The target is the transcriptional regulatory protein DegU, or possibly one domain of it, from an unclassified member of the Bacteroidota. Its site spans helices, strands and loops, with hydrophobic patches bordered by glutamates.

Target sequence: MSQRKIFIVEEDLRFADKLKAFLKERPQWEVTWFATGEEAIQSAHRDPHVVIIDYHLDQLKGQGLNGIDTMKEIRKIAPEAHCWFLSGQKHYGVALQTISEGAEGYIIKDENALVEIGKILDELVEL

Starting antibody Fv: VH: QVQLVQSGAEVKKPGSSVKVSCKASGGTFRYYLISWVRQAPGQGLEWMGGILIQFDKTNYAQKFQGRVTITADESTSTAYMELSSLRSEDTAVYYCARIRGHNQGADFWGQGTLVTVSS VL: DIVMTQSPDSLAVSLGERATINCKSSQSLFSSSTQQNYLAWYQQKPGQPPKLLIYWASRRASGVPDRFSGSGSGTDFTLTISSLQAEDVAVYYCQQSLSSIRTFGQGTKVEIK

This is the structural model for those sequences.
């Protein structure tokens, strides 16, 4: 059976390692990890079912794409992708902005984040 | 997956209030936008309001502003719609619906709750 | 409020023929931030809740047959059923979600001629 593809765009290696370990228990997902938005965009032709993007994709400003711009570029190539954001900060104004720009949701990177991501992926795999 | 199960039919007198529940299962309730839509007998669909649950952010149609209150309880995965000062034209089937990503349409609907307002 | 006007109010179409429903909004439904038109189409059969057919003007919802298609942009939108089937007899509604205050069209009843 073919797996569903998920792209994870995250620079924070500590969180990335936790998330990788967590997703080992969900083999229905083919996980591809990207440290930058640009790398994820270059692979978007693979038509990921889900894209999870760190809001603070903070390459050198003026030389890299932020999380919202990364989502917009990916959706030009993979318009069916379910896009979600991750953030270390609890900013409801920022979170509402990501929704207004087309994200399905915004996950706070707190102690519950992995459990929340797991629940979200369990729903999305069925879509 | 996702299922929305609403509370049972109610018969109410004019001037009273009704509170309809909408219990979600099979998904991630916190991230839903829940809309409430009603339909009077033989009439079209009428959007009443909605709640973006993660943010406790509500919006109400002007017609219902001041009479409708939409709430959600994450601990029970249940949304509520309360309509006060009922009158006979409030007789309708009331639906809850889940919207993905705020604007991707309502892809799951409750079964509907008939509210009859009569003396 | 954004007013949604459907035409016609009802139509009768022979089995296997094309059915066309129009929806006009009182203002543009195009979002410059997402580059999408926030227009959805719903099907409702008697005694049932509505069923999502189309979102973002032209995107078919999961499980919706290929004979259903949506088109249009800005203020003018169309739902097309390319080959009407018996099970397509229903009332069809458009809805805008550009405003946080959503509004439905008045509905179009589709019958078999």
């Amino acid at each position: 059976m073919s797996q569903r593809k998920i792209f994870i765009v995250e620079e924070d290696l500590r969180f990335a390692d936790k998330l990788k370990a967590f997703l080992k228990e969900r083999p229905q997902w083919e996980v591809t990890w990207f440290a930058t938005g640009e790398e994820a965009i270059q692979s978007a032709h693979r038509d990921p079912h889900v894209v999870i993007i760190d809001y603070h994709l903070d390459q050198l400003k003026g030389q890299g794409l932020n999380g919202i711009d990364t989502m917009k570029e990916i959706r030009k190539i993979a318009p069916e992708a379910h896009c979600w954001f991750l953030s270390g900060q609890k900013h409801y104004g920022v979170a509402l902005q990501t929704i207004s720009e087309g994200a399905e949701g915004y996950i706070i990177k707190d102690e519950n984040a992995l459990v929340e991501i797991g629940k979200i992926l369990d729903e999305l795999v069925e879509l | 997956q996702v299922q929305l199960v609403q509370s049972g039919a109610e018969v109410k007198k004019p001037g009273s209030s009704v509170k309809v529940s909408c219990k979600a299962s099979g998904g991630t309730f916190r991230y839903y936008l829940i809309s409430w839509v009603r339909q009077a007998p033989g009439q079209g669909l009428e959007w009443m309001g909605g709640i973006l649950i993660q943010f406790d952010k509500t919006n109400y149609a002007q017609k219902f502003q001041g009479r409708v209150t939409i709430t959600a309880d994450e601990s029970t995965s249940t949304a509520y719609m309360e309509l006060s000062s009922l009158r006979s034209e409030d007789t309708a089937v009331y639906y809850c619906a889940r919207i993905r990503g705020h604007n991707q349409g309502a892809d799951f609907w409750g079964q509907g709750t008939l509210v009859t307002v009569s003396s | 409020d954004i007013v949604m006007t459907q035409s016609p109010d009802s139509l009768a179409v022979s089995l296997g023929e094309r059915a066309t429903i129009n929806c006009k909004s009182s203002q543009s439904l195009f979002s410059s931030s997402t580059q999408q038109n926030y227009l959805a189409w719903y099907q409702q059969k008697p005694g049932q809740p509505p069923k999502l057919l189309i979102y973002w003007a032209s995107r078919r919802a999961s499980g919706v047959p290929d004979r259903f298609s949506g088109s249009g942009s800005g203020t003018d939108f169309t739902l097309t059923i390319s080959s009407l089937q018996a099970e397509d007899v229903a009332v069809y509604y458009c809805q805008q979600s550009l405003s946080s205050i959503r509004t439905f069209g008045q509905g179009t009843k589709v019958e078999i001629k």

Antibody residues carry H: (heavy) or L: (light), target residues have no prefix, and numbering is sequential along each chain. All structures and outcomes come from computation, not experiment. Each candidate is built on and compared with the template, the best design so far.

## Candidate 1

The H:Thr28→Ile variant's predicted grip on the target is tighter than before. In CDR-H1, threonine rests against Lys119 and Ile120; isoleucine keeps both and reaches Glu116, plausibly because its larger nonpolar surface covers more of the helix. Elsewhere, H:Arg100 gains a salt bridge to Glu104, and L:Ser33 a hydrogen bond to Glu101. This becomes the template.

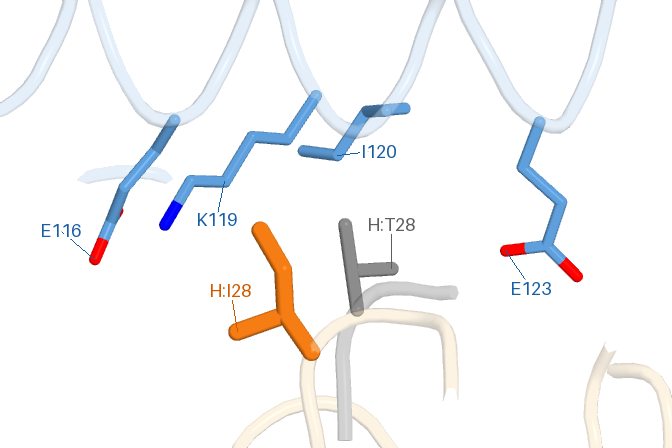
H:Thr28→Ile, with the old side chain gray, the new one orange, and target residues Glu116, Lys119, Ile120 and Glu123 blue. Throughout, dashed lines are the polar contacts of just the one model drawn; some don't hold up in repeat predictions, and the text doesn't count them.

## Candidate 2

For H:Leu52→Thr, predicted binding is much lower. The CDR-H2 leucine lies against Ile99, whereas threonine makes no lasting contact, probably being too short and polar for this patch.

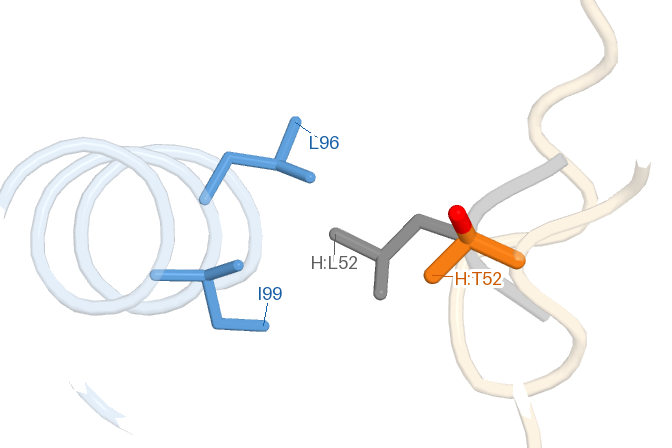
H:Leu52→Thr near Leu96 and Ile99.

## Candidate 3

L:Ser33→Ala/L:Tyr55→Lys is expected to bind far more loosely than the template. Alanine removes the CDR-L1 hydroxyl that bonds to Glu101. The framework tyrosine touches and hydrogen-bonds to Glu80, while lysine, despite its complementary charge, finds no stable partner. Either loss could be responsible.

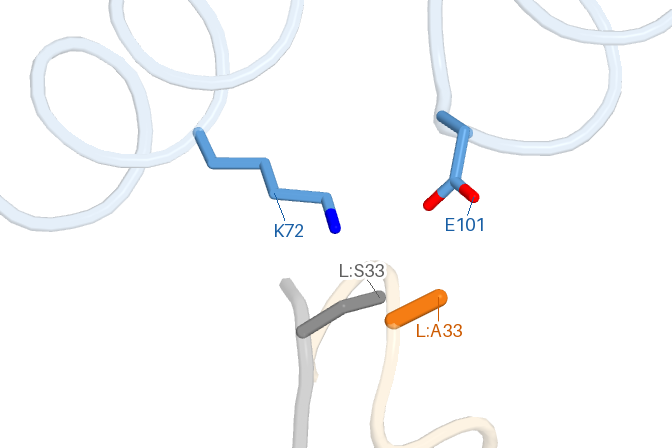
L:Ser33→Ala near Lys72 and Glu101.

## Candidate 4

The binder bearing H:Gln54→Val/H:Phe55→Ala is predicted to hold the target far worse than the template. In CDR-H2, glutamine hydrogen-bonds to the Tyr106 backbone, and phenylalanine covers Tyr92, Ala95 and Leu96. The variant cannot be placed reliably, but a valine side chain cannot make that bond and alanine offers little surface.

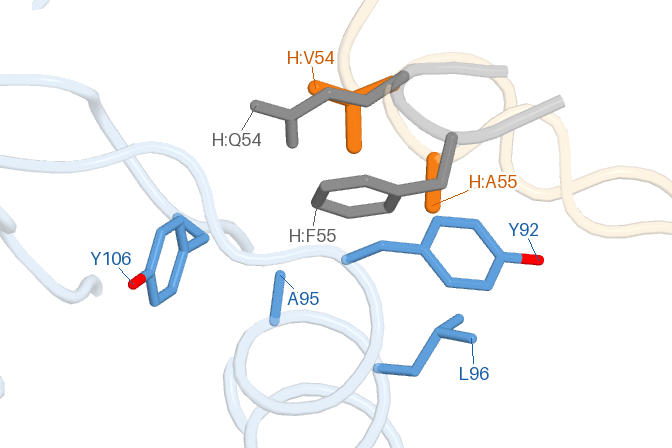
H:Gln54→Val/H:Phe55→Ala superposed on the earlier pose, with Tyr92, Ala95, Leu96 and Tyr106.

## Candidate 5

Applying H:Phe55→Ile/H:Gly101→Thr/H:His102→Ile yields a much looser binder in the prediction. H:Ile55 loses Ala95, while H:Thr101 settles against Glu104. In CDR-H3, H:His102 contacts His82 and hydrogen-bonds to Glu80, with a backbone bond to Arg75; isoleucine trades all this for contact with Ile99. Losing that polar network is a plausible cause, though not an isolated one.

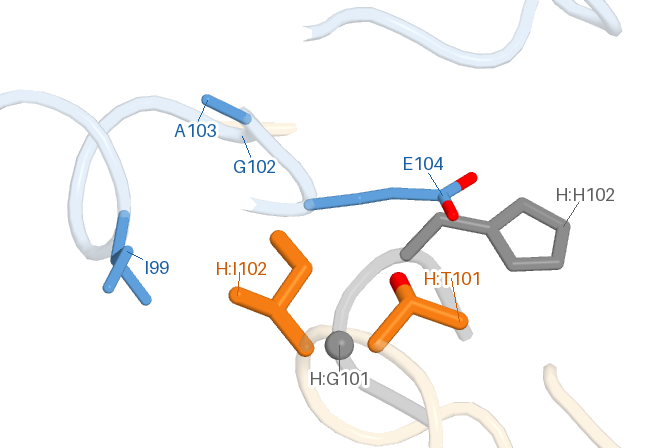
H:Gly101→Thr/H:His102→Ile near Ile99, Gly102, Ala103 and Glu104, with the old binder superposed on the new pose.

## Candidate 6

The H:Tyr31→Leu/H:Arg98→Asn/H:Arg100→Leu variant's computed grip is far looser than before. In the template, the CDR-H1 tyrosine lies against Trp84, Ile107 and Ile120 and hydrogen-bonds to Glu116. Both CDR-H3 arginines pair with Glu123, and H:Arg100 also with Glu104. No dependable binding geometry emerges, perhaps because ring, hydroxyl and charges disappear together.

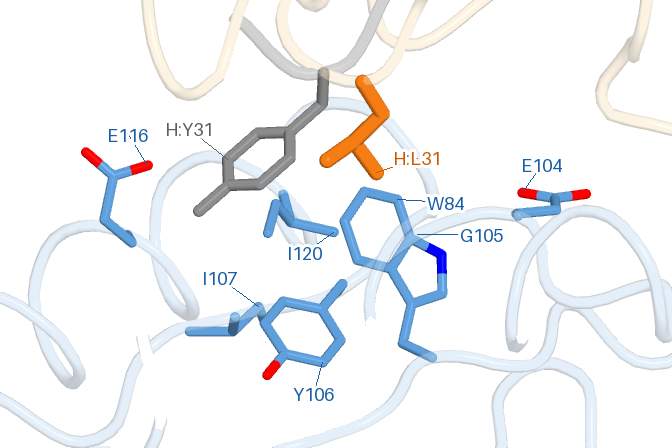
H:Tyr31→Leu amid residues including Trp84, Ile107, Glu116 and Ile120.

## Candidate 7

For H:Tyr31→Lys/H:Gln54→Phe/H:Arg100→His, modelled binding is much lower. The new contacts are uncertain. Lysine presumably suits the Trp84 patch poorly, a phenylalanine ring cannot replace the hydrogen bond to Tyr106, and mostly neutral histidine is a weak substitute for arginine beside glutamates.

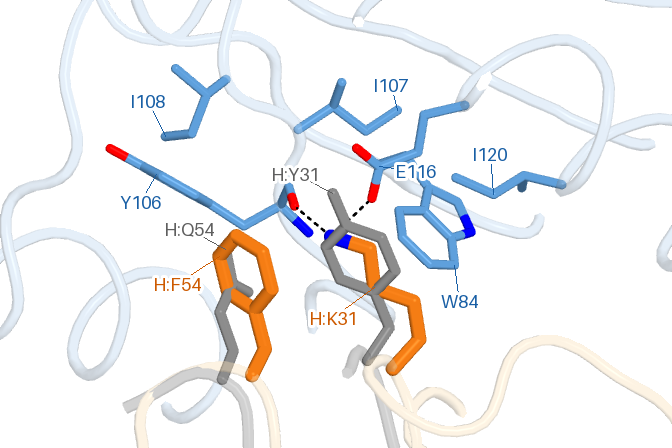
H:Tyr31→Lys/H:Gln54→Phe near Trp84, Tyr106, Glu116 and Ile120.

## Candidate 8

H:Gly27→Arg/L:Phe30→Leu is expected to bind more tightly than the template. The CDR-H1 glycine only grazes Glu123, whereas arginine makes a backbone hydrogen bond to it, and H:Ile28 and H:Tyr32 now engage it too. Meanwhile, H:Ile28 leaves Glu116 and H:Arg100 loses its salt bridges. Neither residue at L:30 holds a target contact, so the gain may arise in CDR-H1, although the mutations are not tested separately. Both are carried forward.

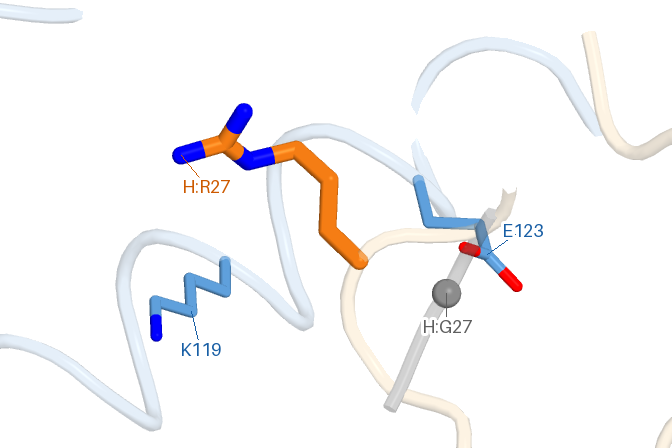
H:Gly27→Arg beside Lys119 and Glu123.

## Candidate 9

The binder bearing H:Leu33→Glu/H:Phe55→Ile is predicted to adhere far worse than the template. H:Ile55 keeps phenylalanine's partners and adds a backbone bond to Tyr92, and neither residue at H:33 engages the target steadily. However, H:Lys57 loses Leu96, and hydrogen bonds from H:His102 to Ile99 and L:Ser33 to Glu101 disappear. The added charge may disturb neighbouring loops, but the contacts leave the cause unclear.

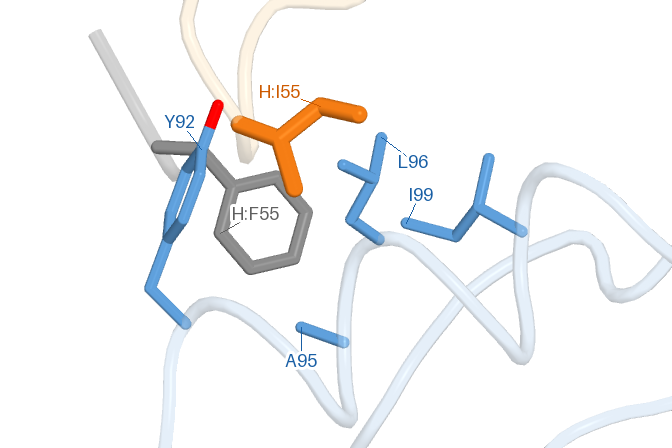
H:Phe55→Ile beside Tyr92, Ala95, Leu96 and Ile99.

## Candidate 10

Introducing H:Ile28→Gln/H:Leu52→Phe yields much weaker predicted binding. Glutamine exchanges Lys119 for Trp84, bringing a polar amide to a hydrophobic patch. Where leucine only brushes Leu96, H:Phe52 occupies Tyr92, Ala95 and Leu96. The antibody shifts, and H:Phe55 leaves Leu96 while gaining Lys90 and His91, which suggests that the rings compete for space.

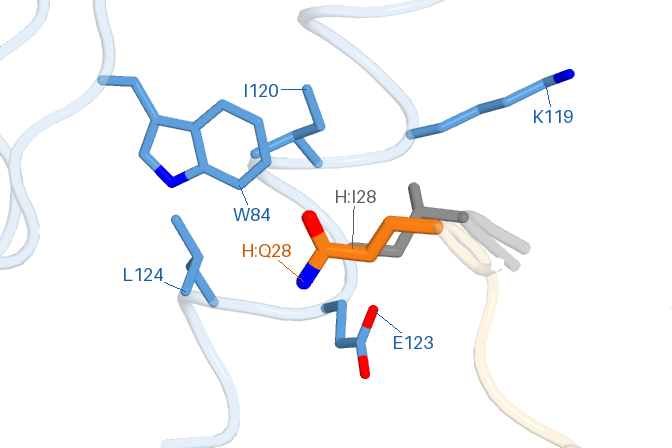
H:Ile28→Gln among Trp84, Lys119, Ile120, Glu123 and Leu124.

## Candidate 11

The H:Leu52→Ile/H:Phe55→Ile/H:Gln104→Arg variant's modelled grip is about the same as before. H:Ile52 reaches Ile99, and H:Ile55 preserves the ring's contacts. Where the CDR-H3 glutamine skims His82, arginine hydrogen-bonds to it and forms salt bridges with Glu80 and Glu104. The cost of desolvating these charges, or lost hydrogen bonds to Ile99 and Glu101, may offset the gains. The template is unchanged.

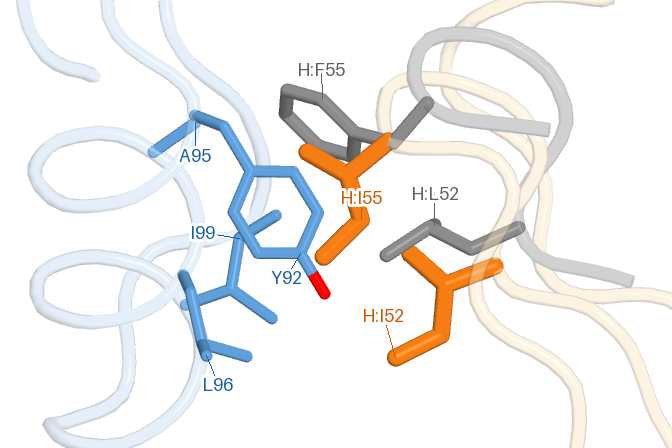
H:Leu52→Ile/H:Phe55→Ile beside Tyr92, Ala95, Leu96 and Ile99.

## Candidate 12

For H:Ile28→Leu/H:Arg100→Tyr, computed binding is much lower. The template's isoleucine fits against Lys119, Ile120 and Glu123, while H:Arg100 only brushes His82 and Leu127. Altered branching or lost charge could matter, but without a reliable model of the complex the cause remains open.

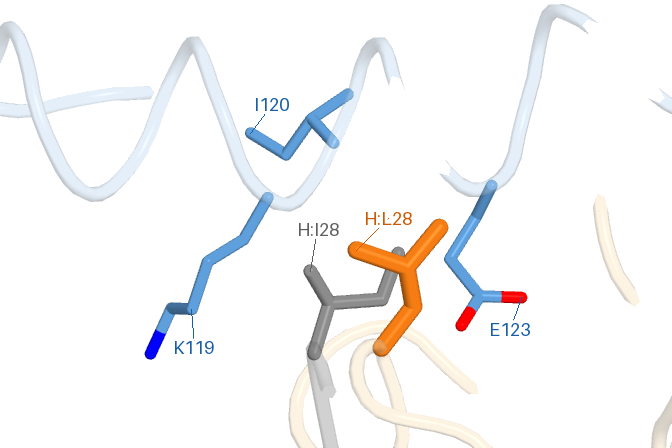
H:Ile28→Leu near Lys119, Ile120 and Glu123.

## Candidate 13

H:Phe55→Val/H:Gly105→Val/L:Ser100→Leu is expected to bind more tightly than the template. H:Val55 keeps Tyr92 and Ala95 but releases Leu96, while the CDR-H3 and CDR-L3 positions make no persistent target contact before or after. H:Leu52 gains packing against Ile99, H:Gln54 against Tyr106 and H:Arg100 against His82, although hydrogen bonds to Ile99 and Glu101 are lost. The loops may seat better, but no single mutation can be credited. All three are retained.

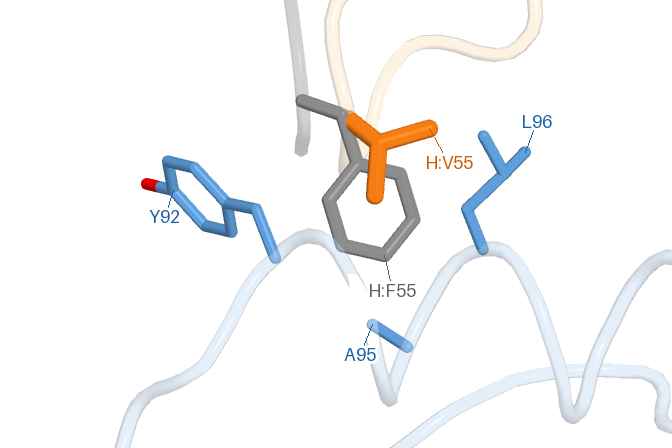
H:Phe55→Val beside Tyr92, Ala95 and Leu96.

## Candidate 14

Applying H:Arg27→His/H:His102→Glu yields a far looser binder in the model. H:His27 keeps the backbone bond to Glu123 but loses arginine's contact with Asp122. H:Glu102 retains the backbone bond to Arg75, gives up Glu80 and His82, and places a negative charge near Glu104, where repulsion is likely. H:Arg100 also loses His82 and Leu127.

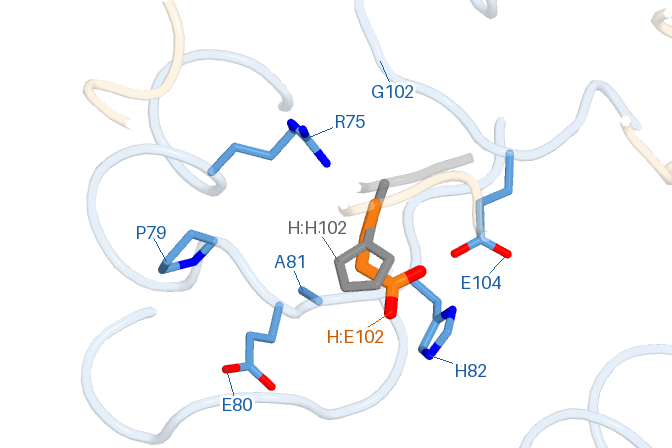
H:His102→Glu amid residues including Arg75, Glu80, His82 and Glu104.

## What the target asks of a binder

The best design is candidate 13, predicted to bind far better than the starting antibody. It carries H:Gly27→Arg/H:Thr28→Ile/H:Phe55→Val/H:Gly105→Val/L:Phe30→Leu/L:Ser100→Leu.

Final sequence: VH: QVQLVQSGAEVKKPGSSVKVSCKASGRIFRYYLISWVRQAPGQGLEWMGGILIQVDKTNYAQKFQGRVTITADESTSTAYMELSSLRSEDTAVYYCARIRGHNQVADFWGQGTLVTVSS VL: DIVMTQSPDSLAVSLGERATINCKSSQSLLSSSTQQNYLAWYQQKPGQPPKLLIYWASRRASGVPDRFSGSGSGTDFTLTISSLQAEDVAVYYCQQSLSLIRTFGQGTKVEIK

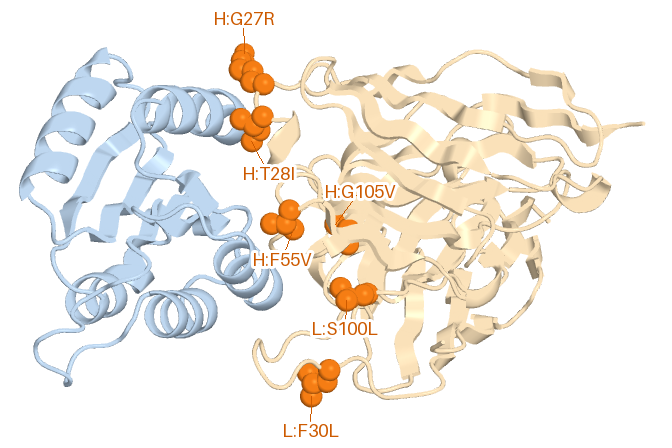
The final complex, with the target pale blue, the binder pale orange and the side chains changed from the start as orange spheres.

The predictions favor nonpolar coverage of two patches. Around Trp84 and Ile120, this comes from aromatic H:Tyr31 and from H:Ile28, the only improvement tested alone. Along the helix from Tyr92 to Ile99, they favor leucine or isoleucine at H:52 and a hydrophobic residue, not necessarily aromatic, at H:55, with H:Gln54 bonding to the nearby Tyr106 backbone.

At the acidic border, they favor hydrogen-bond donors and positive charges: H:Arg27 (through a backbone bond), H:Tyr32 and H:Arg98 at Glu123; H:Arg100 at Glu104; and H:His102, L:Tyr55 and L:Arg59 at Glu80. Extra salt bridges do not guarantee a gain. The clearest thing to avoid is a small polar residue at H:52. Combined mutations also caution against a bulky ring there, acidic residues at H:33 or H:102, and removing the side chains that partner the target's glutamates.